The target is cyclic pyranopterin monophosphate synthase.

Target sequence: MLTHLDSLGRASMVDVTDKAVTAREAVAEARVRMLPQTLQLIQQGGHPKGDVFAVARIAGIQAAKKTHELIPLCHPLLLTSIKVELQADGEDSVLIRAVCKLAGQTGVEMEALTAASVAALTIYDMCKAVDRGMVIEGVRLLEKLGGKSGHWQVQA

Starting minibinder: DPYVESLLRLVRAFLESMQRGNDKEGAEEIKRDIRKILKWARRQVIARGGDQRLLATISELEAMLNAL

Predicted structure:
């Protein structure tokens, strides 16, 4: 589904019936910067609200499926794979990476971005009582594959 | 306890999706995560007086998980 503005500034929908069904993949990331003691609490399993990575991973996967409910110009997609990985990065951050795949006519960039973002928000929500100063940063697309535009990758 | 209830709703939605044949890739890692969440939830419910409705829900979800 593609959207453009016409010469009068009105949004219009581009007809996608001629697009080939192809394998589509997108990779997105986010980072949550935190106090070192907050990260230690997450890693040691002593966090008052439970296993932070487990909850955030599952929340991110479910969010990818619901992207069309949140992002107005996205429509429902049948994703064939959703992976959300979370890991400590240094002493003060969690790095989140989301990978979404489908066979279809549109890309899955927004689904990957939404998964990473919601996983990050879930970390914030679970840990905010002990660290209200956490920062969600670096939400970005890293890579996409498939479709007419082909491969794209963020430059280092 | 609204936090525990919210977690159980998230877990149920995921388990129902897996029962329909979705989310097969990485399923064993996801099952481990759900077991951790349910174990933690049970401890919280017991520590707060052992609400039998919530304990029954947790047991139901554990049974759903084990049947996958």
């Amino acid at each position: 589904m593609l959207t453009h503005l016409d010469s009068l500034g009105r949004a219009s929908m581009v007809d996608v019936t001629d697009k080939a069904v192809t394998a589509r993949e997108a990779v997105a990331e986010a980072r949550v910067r935190m106090l070192p003691q907050t990260l230690q609490l997450i890693q040691q399993g002593g966090h008052p609200k439970g296993d932070v990575f487990a909850v955030a991973r599952i929340a991110g996967i479910q969010a990818a499926k619901k992207t069309h409910e949140l992002i107005p110009l996205c429509h429902p997609l049948l994703l064939t794979s959703i992976k959300v990985e979370l890991q400590a990065d240094g002493e003060d951050s969690v790095l989140i990476r989301a990978v979404c795949k489908l066979a279809g006519q549109t890309g899955v960039e927004m689904e990957a971005l939404t998964a990473a973002s919601v996983a990050a928000l879930t970390i914030y929500d679970m840990c905010k009582a002990v660290d209200r100063g956490m920062v969600i940063e670096g939400v970005r697309l890293l890579e996409k594959l498939g479709g007419k535009s082909g491969h794209w990758q963020v430059q280092a | 306890d609204p936090y525990v209830e919210s977690l159980l709703r998230l877990v149920r939605a995921f388990l129902e999706s897996m029962q329909r044949g979705n989310d097969k890739e990485g399923a064993e890692e996801i099952k481990r995560d759900i077991r951790k969440i349910l174990k933690w939830a049970r401890r919280q419910v017991i520590a707060r007086g052992g609400d039998q409705r919530l304990l029954a829900t947790i047991s139901e979800l554990e049974a759903m998980l084990n049947a996958l």

All structures and binding changes described here are a computational model's predictions, not experimental observations.

The first mutant carries Ala13Ser in the binder's first helix, where alanine only grazes target Gln62. Predicted binding is essentially unchanged. The serine hydrogen-bonds to Gln62, perhaps gaining little because both groups could otherwise bond to water. The starting design remains the current lead.

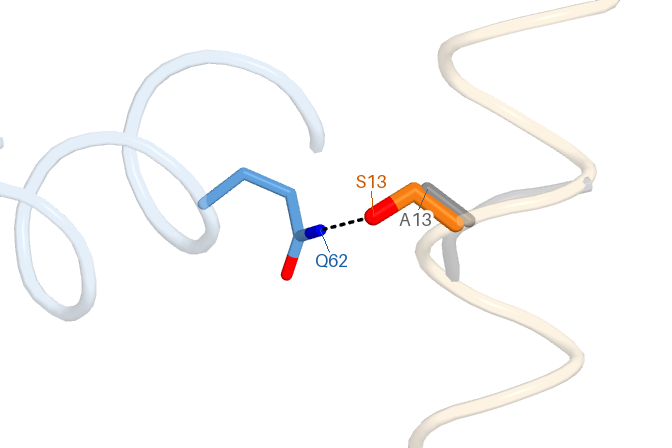
Ala13Ser beside target Gln62, with the old side chain in gray, the new one in orange and the target in blue. Here and below, any dashes link polar atoms that lie close in one sampled model; the description keeps to bonds found in a majority of the models.

Trp40Leu, in the second helix, replaces a tryptophan that lies against target loop residues Lys49 and Gly50. Predicted binding is reduced. Leucine contacts target Gly50 and Asp51 but loses Lys49, suggesting that a branched side chain covers this loop less well than a flat ring.

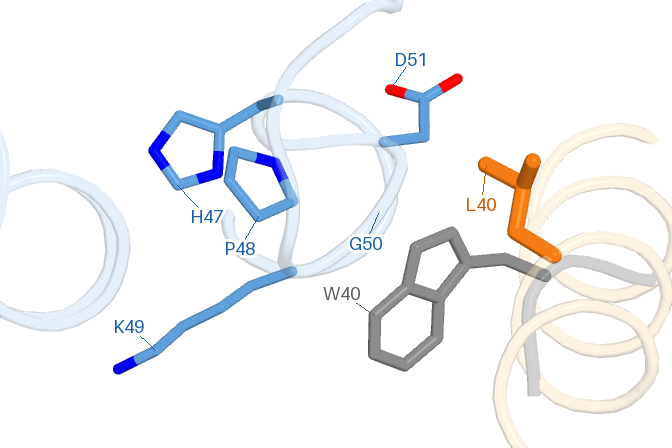
Trp40Leu and the target loop from His47 to Asp51.

Trp40Lys puts a flexible, charged side chain in place of the same ring over target Lys49 and Gly50. The mutation reduces predicted binding. Lysine keeps the Gly50 contact and hydrogen-bonds to the backbone of target Gly45 and His47, which apparently does not make up for the lost aromatic surface.

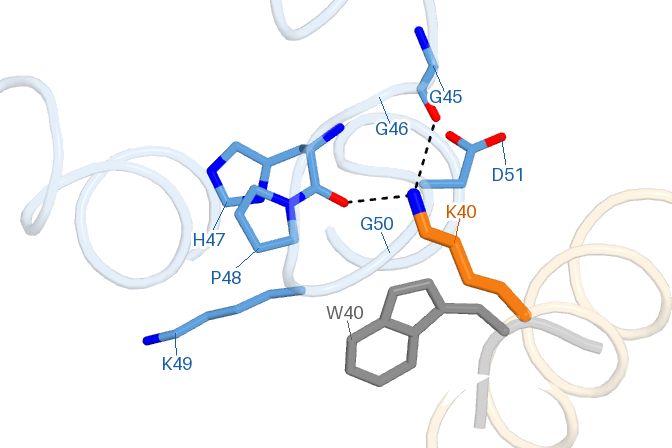
Trp40Lys with target residues Gly45 to Asp51.

The next mutant pairs Glu29Gln with Lys36Asn in the second helix. Binder Glu29 only brushes target Arg57, while Lys36 forms a salt bridge with target Asp51. Predicted binding is improved, and this becomes the current lead. Binder Gln29 and Ile30 now both rest against Arg57, and Asn36 packs against Asp51 and hydrogen-bonds to it. A closer fit may outweigh the lost salt bridge, though neither mutation can be credited alone.

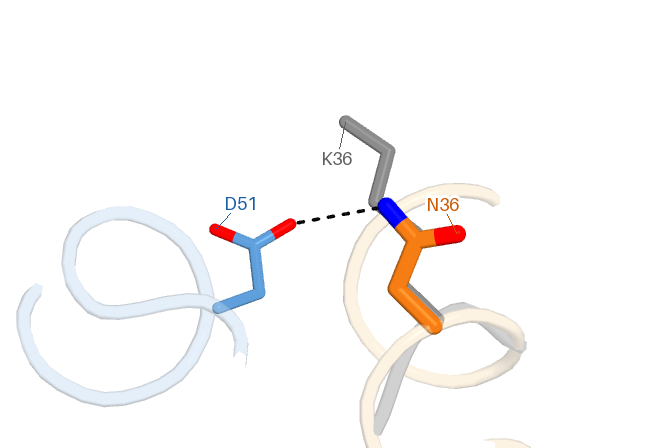
Lys36Asn beside target Asp51.

Ile37Trp enlarges a second-helix residue that sits against Ala54 and Val55 on a target helix. Predicted binding is greatly reduced. Tryptophan keeps only Val55. Binder Ile34 gains contact with target Ile58, but Gln29 leaves target Arg57 and Asn36 loses its hydrogen bond to target Asp51. The ring is probably too bulky for this spot and disturbs the surrounding fit.

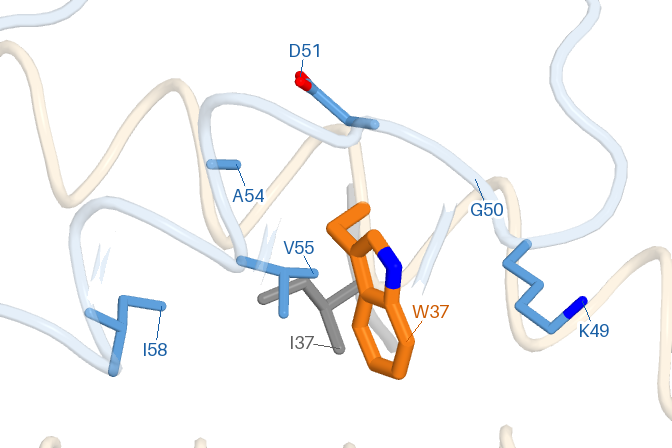
Ile37Trp among target residues including Ala54, Val55 and Ile58.

Ala13Asp and Asp33Trp are introduced together. Binder Ala13 lightly touches target Gln62. Asp33, in the second helix, contacts target Ala54 and forms a salt bridge with target Arg57, though it lies near the like charge of target Asp51. The pair reduces predicted binding. Asp13 gains hydrogen bonding to Gln62 and a salt bridge with target Lys66, while Trp33 merely leans on Arg57. Binder Gln29 and Ile30 lose Arg57, and Asn36 loses its hydrogen bond. The disruption around position 33 is a plausible cause, but it is not isolated.

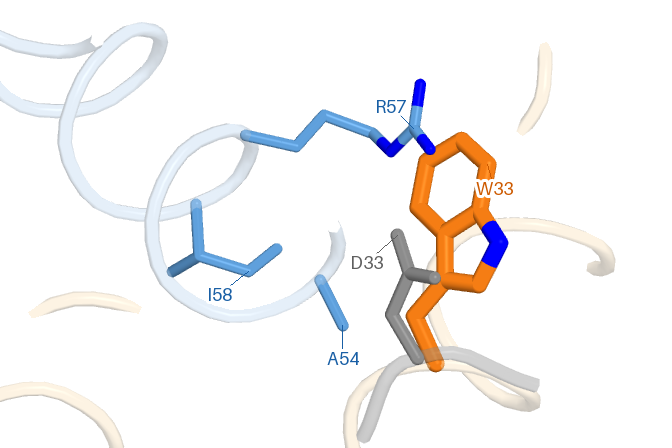
Asp33Trp with target Ala54, Arg57 and Ile58.

Ala13Asn places an amide where alanine skims target Gln62. There is no appreciable change in predicted binding. Asparagine makes the same marginal contact, consistent with a position at the edge of the interface, and the current lead keeps alanine.

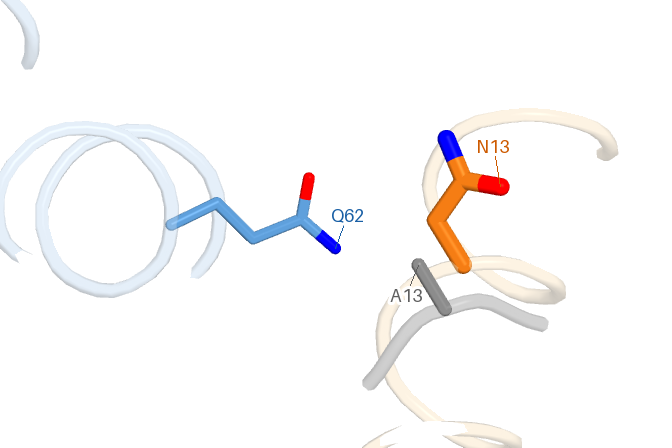
Ala13Asn beside target Gln62.

Another mutant combines Glu25Gly with Ile30Leu. Glu25, in the binder's loop, hydrogen-bonds to Ser81 and forms a salt bridge with Lys83 on a target strand, while Ile30 lies against target Arg57. Predicted binding is about the same, and neither mutation is kept. Glycine gives up both polar interactions, and binder Asp23 loses its salt bridge with target Lys65, but Leu30 reaches target Ile61 as well as Arg57. Either these loop contacts matter little or the added packing offsets their loss.

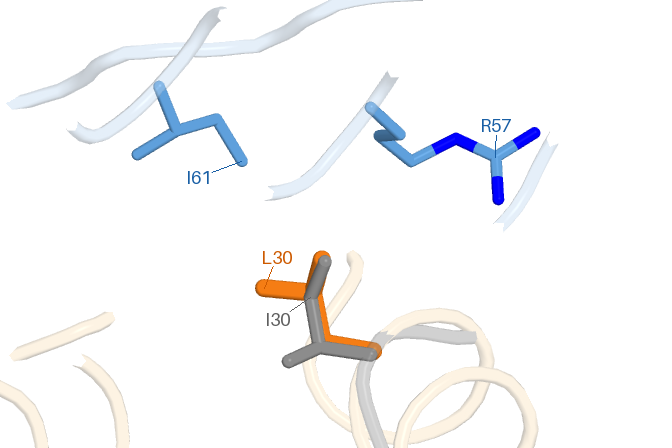
Ile30Leu with target Arg57 and Ile61.

Ile30Val and Asp33His alter residues that both contact target Arg57, with Asp33 supplying a salt bridge and also touching target Ala54. This mutant has reduced predicted binding. Histidine retains the packing without the salt bridge, and the shorter valine hardly reaches target Arg57 or Ile61. Binder Ser17 gains contact with target Lys65, but Gln29 leaves Arg57 and Glu25 loses its polar links to the target strand. A looser hold on Arg57, from either mutation or both, may be responsible.

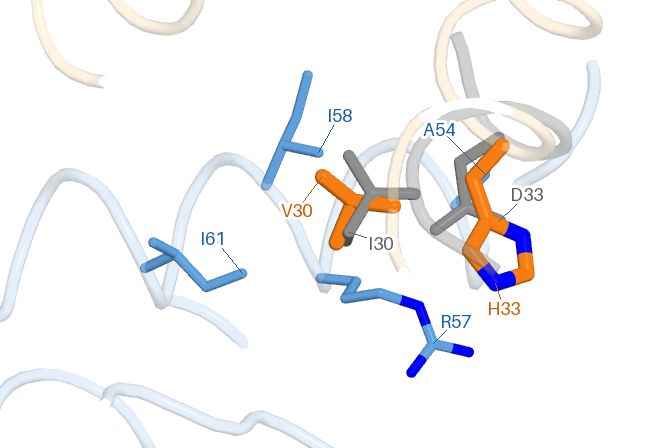
Asp33His and Ile30Val with target Ala54, Arg57, Ile58 and Ile61.

Asn36His and Trp40Pro change the binder's hydrogen-bond partner for target Asp51 and its ring over target Lys49 and Gly50. Predicted binding is reduced. Histidine preserves the Asp51 interactions, whereas proline makes no lasting target contact. Binder Ile30 shifts from target Arg57 to Ile58, which binder Asp33 also picks up. Proline is the likelier cause, since it uncovers the target loop and tends to distort helices, but the pair does not separate the effects.

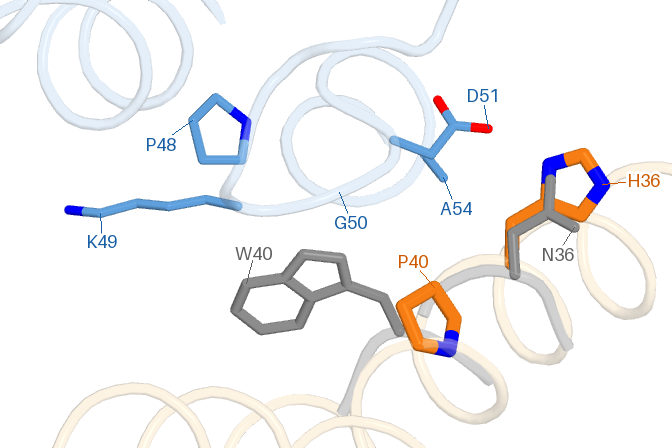
Trp40Pro and Asn36His with target Pro48 to Asp51 and Ala54.

Trp40Phe substitutes a smaller aromatic ring for the one against target Lys49 and Gly50. It improves predicted binding and is carried into the current lead. Phenylalanine keeps both contacts and adds target Pro48, while binder Asp33 gains contact with target Ile58. Because glycine has no side chain, the target backbone here is open to a flat ring, and the compact phenyl group seems to fit it better.

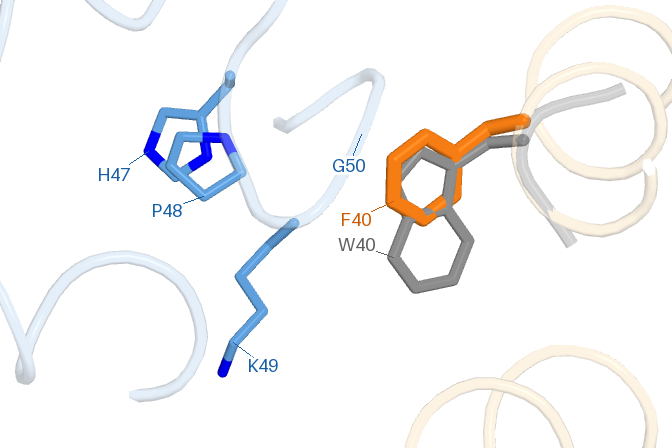
Trp40Phe and target His47, Pro48, Lys49 and Gly50.

Gln44Arg lies one turn further along the second helix, where glutamine has no persistent contact with the target. Predicted binding is effectively unchanged. Arginine just reaches target Pro48, probably too lightly to matter, and is not retained.

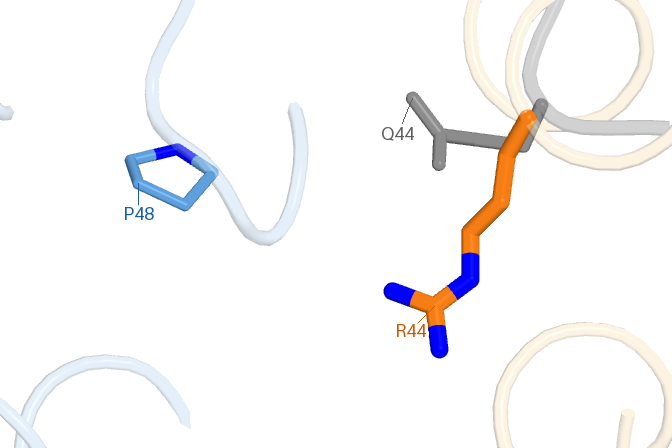
Gln44Arg near target Pro48.

Glu25Arg and Asn36Leu replace binder residues that hydrogen-bond to target Ser81 and Asp51, respectively. Together they sharply reduce predicted binding. Arg25 finds no stable partner, and Leu36 touches Asp51 without a hydrogen bond, although the backbone of binder Ala13 gains one to target Gln62. Arginine may be repelled by nearby target Lys83, and leucine may shield Asp51 from water without satisfying its charge. Either could contribute.

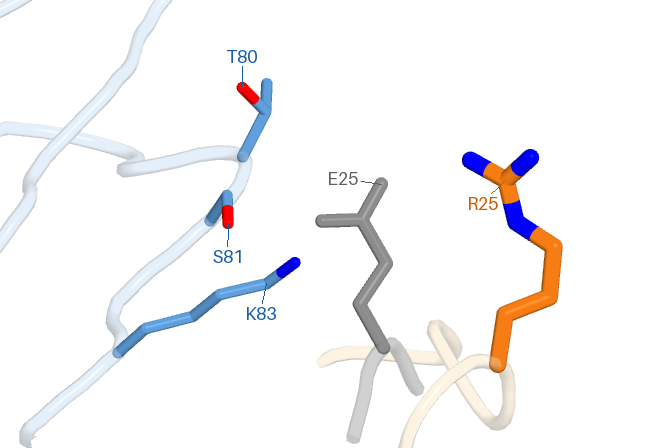
Glu25Arg with target Thr80, Ser81 and Lys83.

Phe14Gln comes paired with Asn22Glu. Phe14, in the first helix, lies across target Ile58, Ile61 and Gln62, while Asn22 in the binder's loop has no regular partner on the target. Predicted binding is greatly improved, making this mutant the current lead. Gln14 keeps the Ile58 contact and hydrogen-bonds to Gln62, as binder Ser17 now does too. Glu22 forms a salt bridge with target Lys65 and rests against target Leu78. The gain could come from this polar network, from removing a bulky ring, or from both.

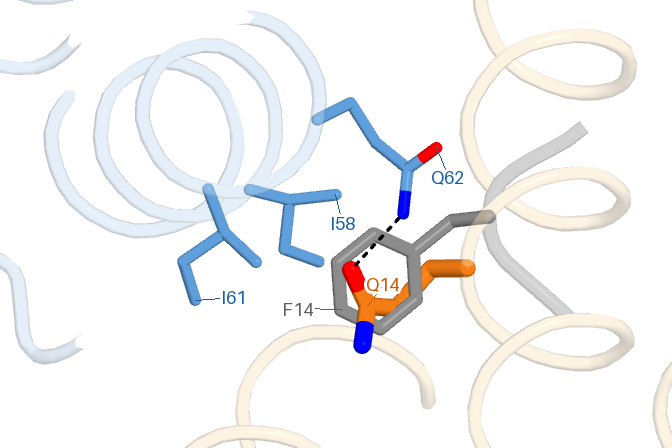
Phe14Gln with target Ile58, Ile61 and Gln62.

Gln14Ala and Asn36Gln shorten the binder residue touching target Ile58 and Gln62 and lengthen the one bonded to target Asp51. Predicted binding stays roughly level, so the current lead stands. Ala14 scarcely meets the target, and Gln36 contacts Asp51 with no hydrogen bond. Neither lost hydrogen bond therefore appears essential, although the mutations could be compensating for each other.

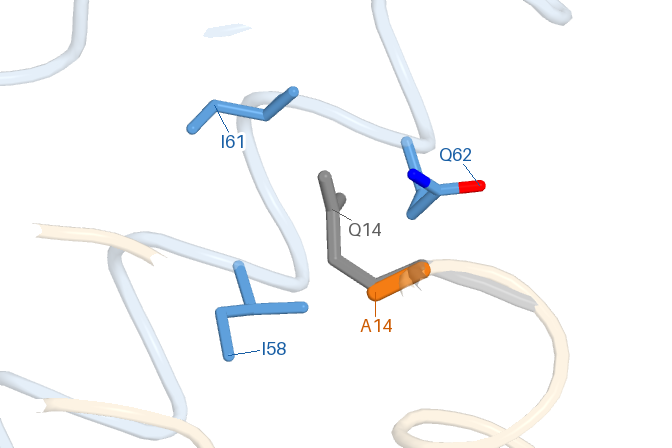
Gln14Ala with target Ile58, Ile61 and Gln62.

Val11Leu extends a first-helix residue that makes no sustained target contact. It leaves predicted binding practically unchanged. Leucine only grazes target Ile58, presumably burying little extra surface, and valine stays.

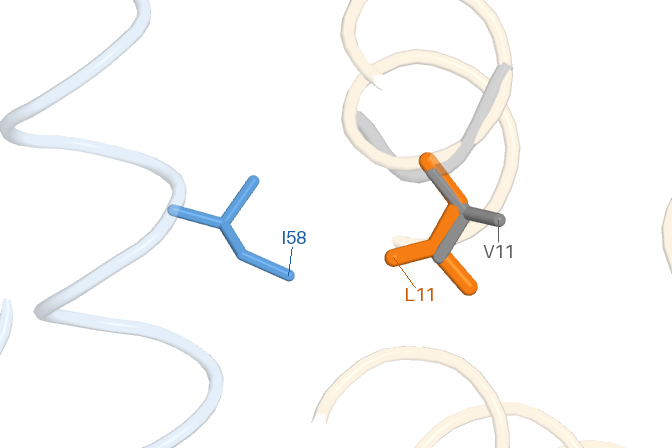
Val11Leu near target Ile58.

Leu10Tyr and Gln14Phe put aromatic rings on successive turns of the first helix. Binder Leu10 sits against target Ile58 and Ala59, while Gln14 touches Ile58 and hydrogen-bonds to target Gln62. Predicted binding is strongly reduced. Tyr10 keeps leucine's contacts and adds Gln62, and Phe14 covers target Ile58, Ile61 and Gln62. However, Gln62 loses its hydrogen bonds from binder positions 14 and 17, and binder Asp33 leaves Ile58. The rings may crowd the target helix and displace polar partners, though their separate effects are unknown.

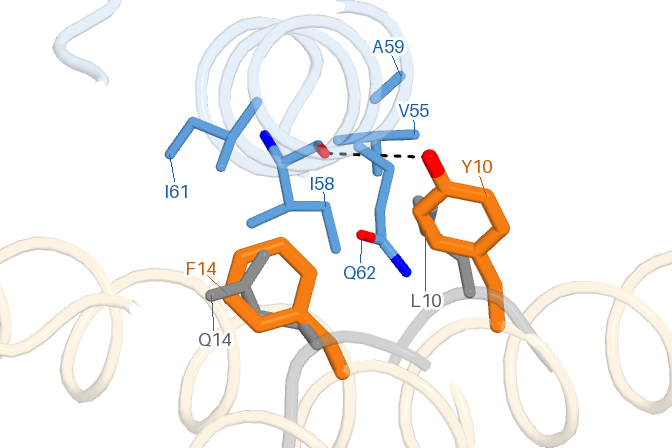
Leu10Tyr and Gln14Phe with target Val55, Ile58, Ala59, Ile61 and Gln62.

The best design overall carries Phe14Gln, Asn22Glu, Glu29Gln, Lys36Asn and Trp40Phe. Its predicted binding is greatly improved over the start, and its interface is modelled with confidence.

Final sequence: DPYVESLLRLVRAQLESMQRGEDKEGAEQIKRDIRNILKFARRQVIARGGDQRLLATISELEAMLNAL

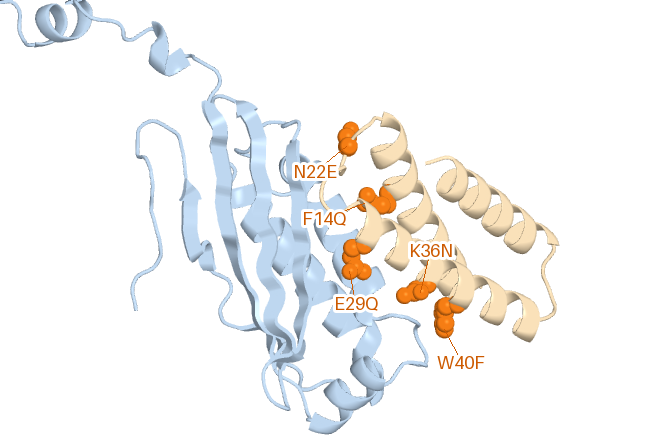
The final complex, with the target in pale blue, the binder in pale orange and side chains that differ from the start as orange spheres.

Against this target, the predictions favor a binder with moderately sized hydrophobic side chains along the target helix and polar partners around them. Binder Leu7, Leu10, Ile30 and Ile37 cover target Ala54, Val55, Ile58, Ala59 and Ile61. The target loop from Pro48 to Gly50 is best matched by an aromatic ring at binder position 40, with phenylalanine ahead of tryptophan. Binder Tyr3 also holds target Lys49, though it and Leu7 are untested by mutation.

Among polar residues, the favored combination has acidic side chains facing the target's positive charges: binder Asp33 at Arg57, Glu22 and Asp23 at Lys65, and Glu25 at Lys83. It also has neutral amides at binder positions 14, 29 and 36, facing target Gln62, Arg57 and Asp51. These preferences rest on paired mutations, in which Ala14, Gly25, Leu30 and Gln36 are also tolerated. The single mutations at binder positions 11, 13 and 44 make little difference.

The predictions argue against tryptophan at binder position 37 and leucine or lysine at 40. With less certainty about the individual cause, they also disfavor proline at 40, replacing Asp33 with a ring, combining Arg25 with Leu36, and placing aromatic residues at both 10 and 14.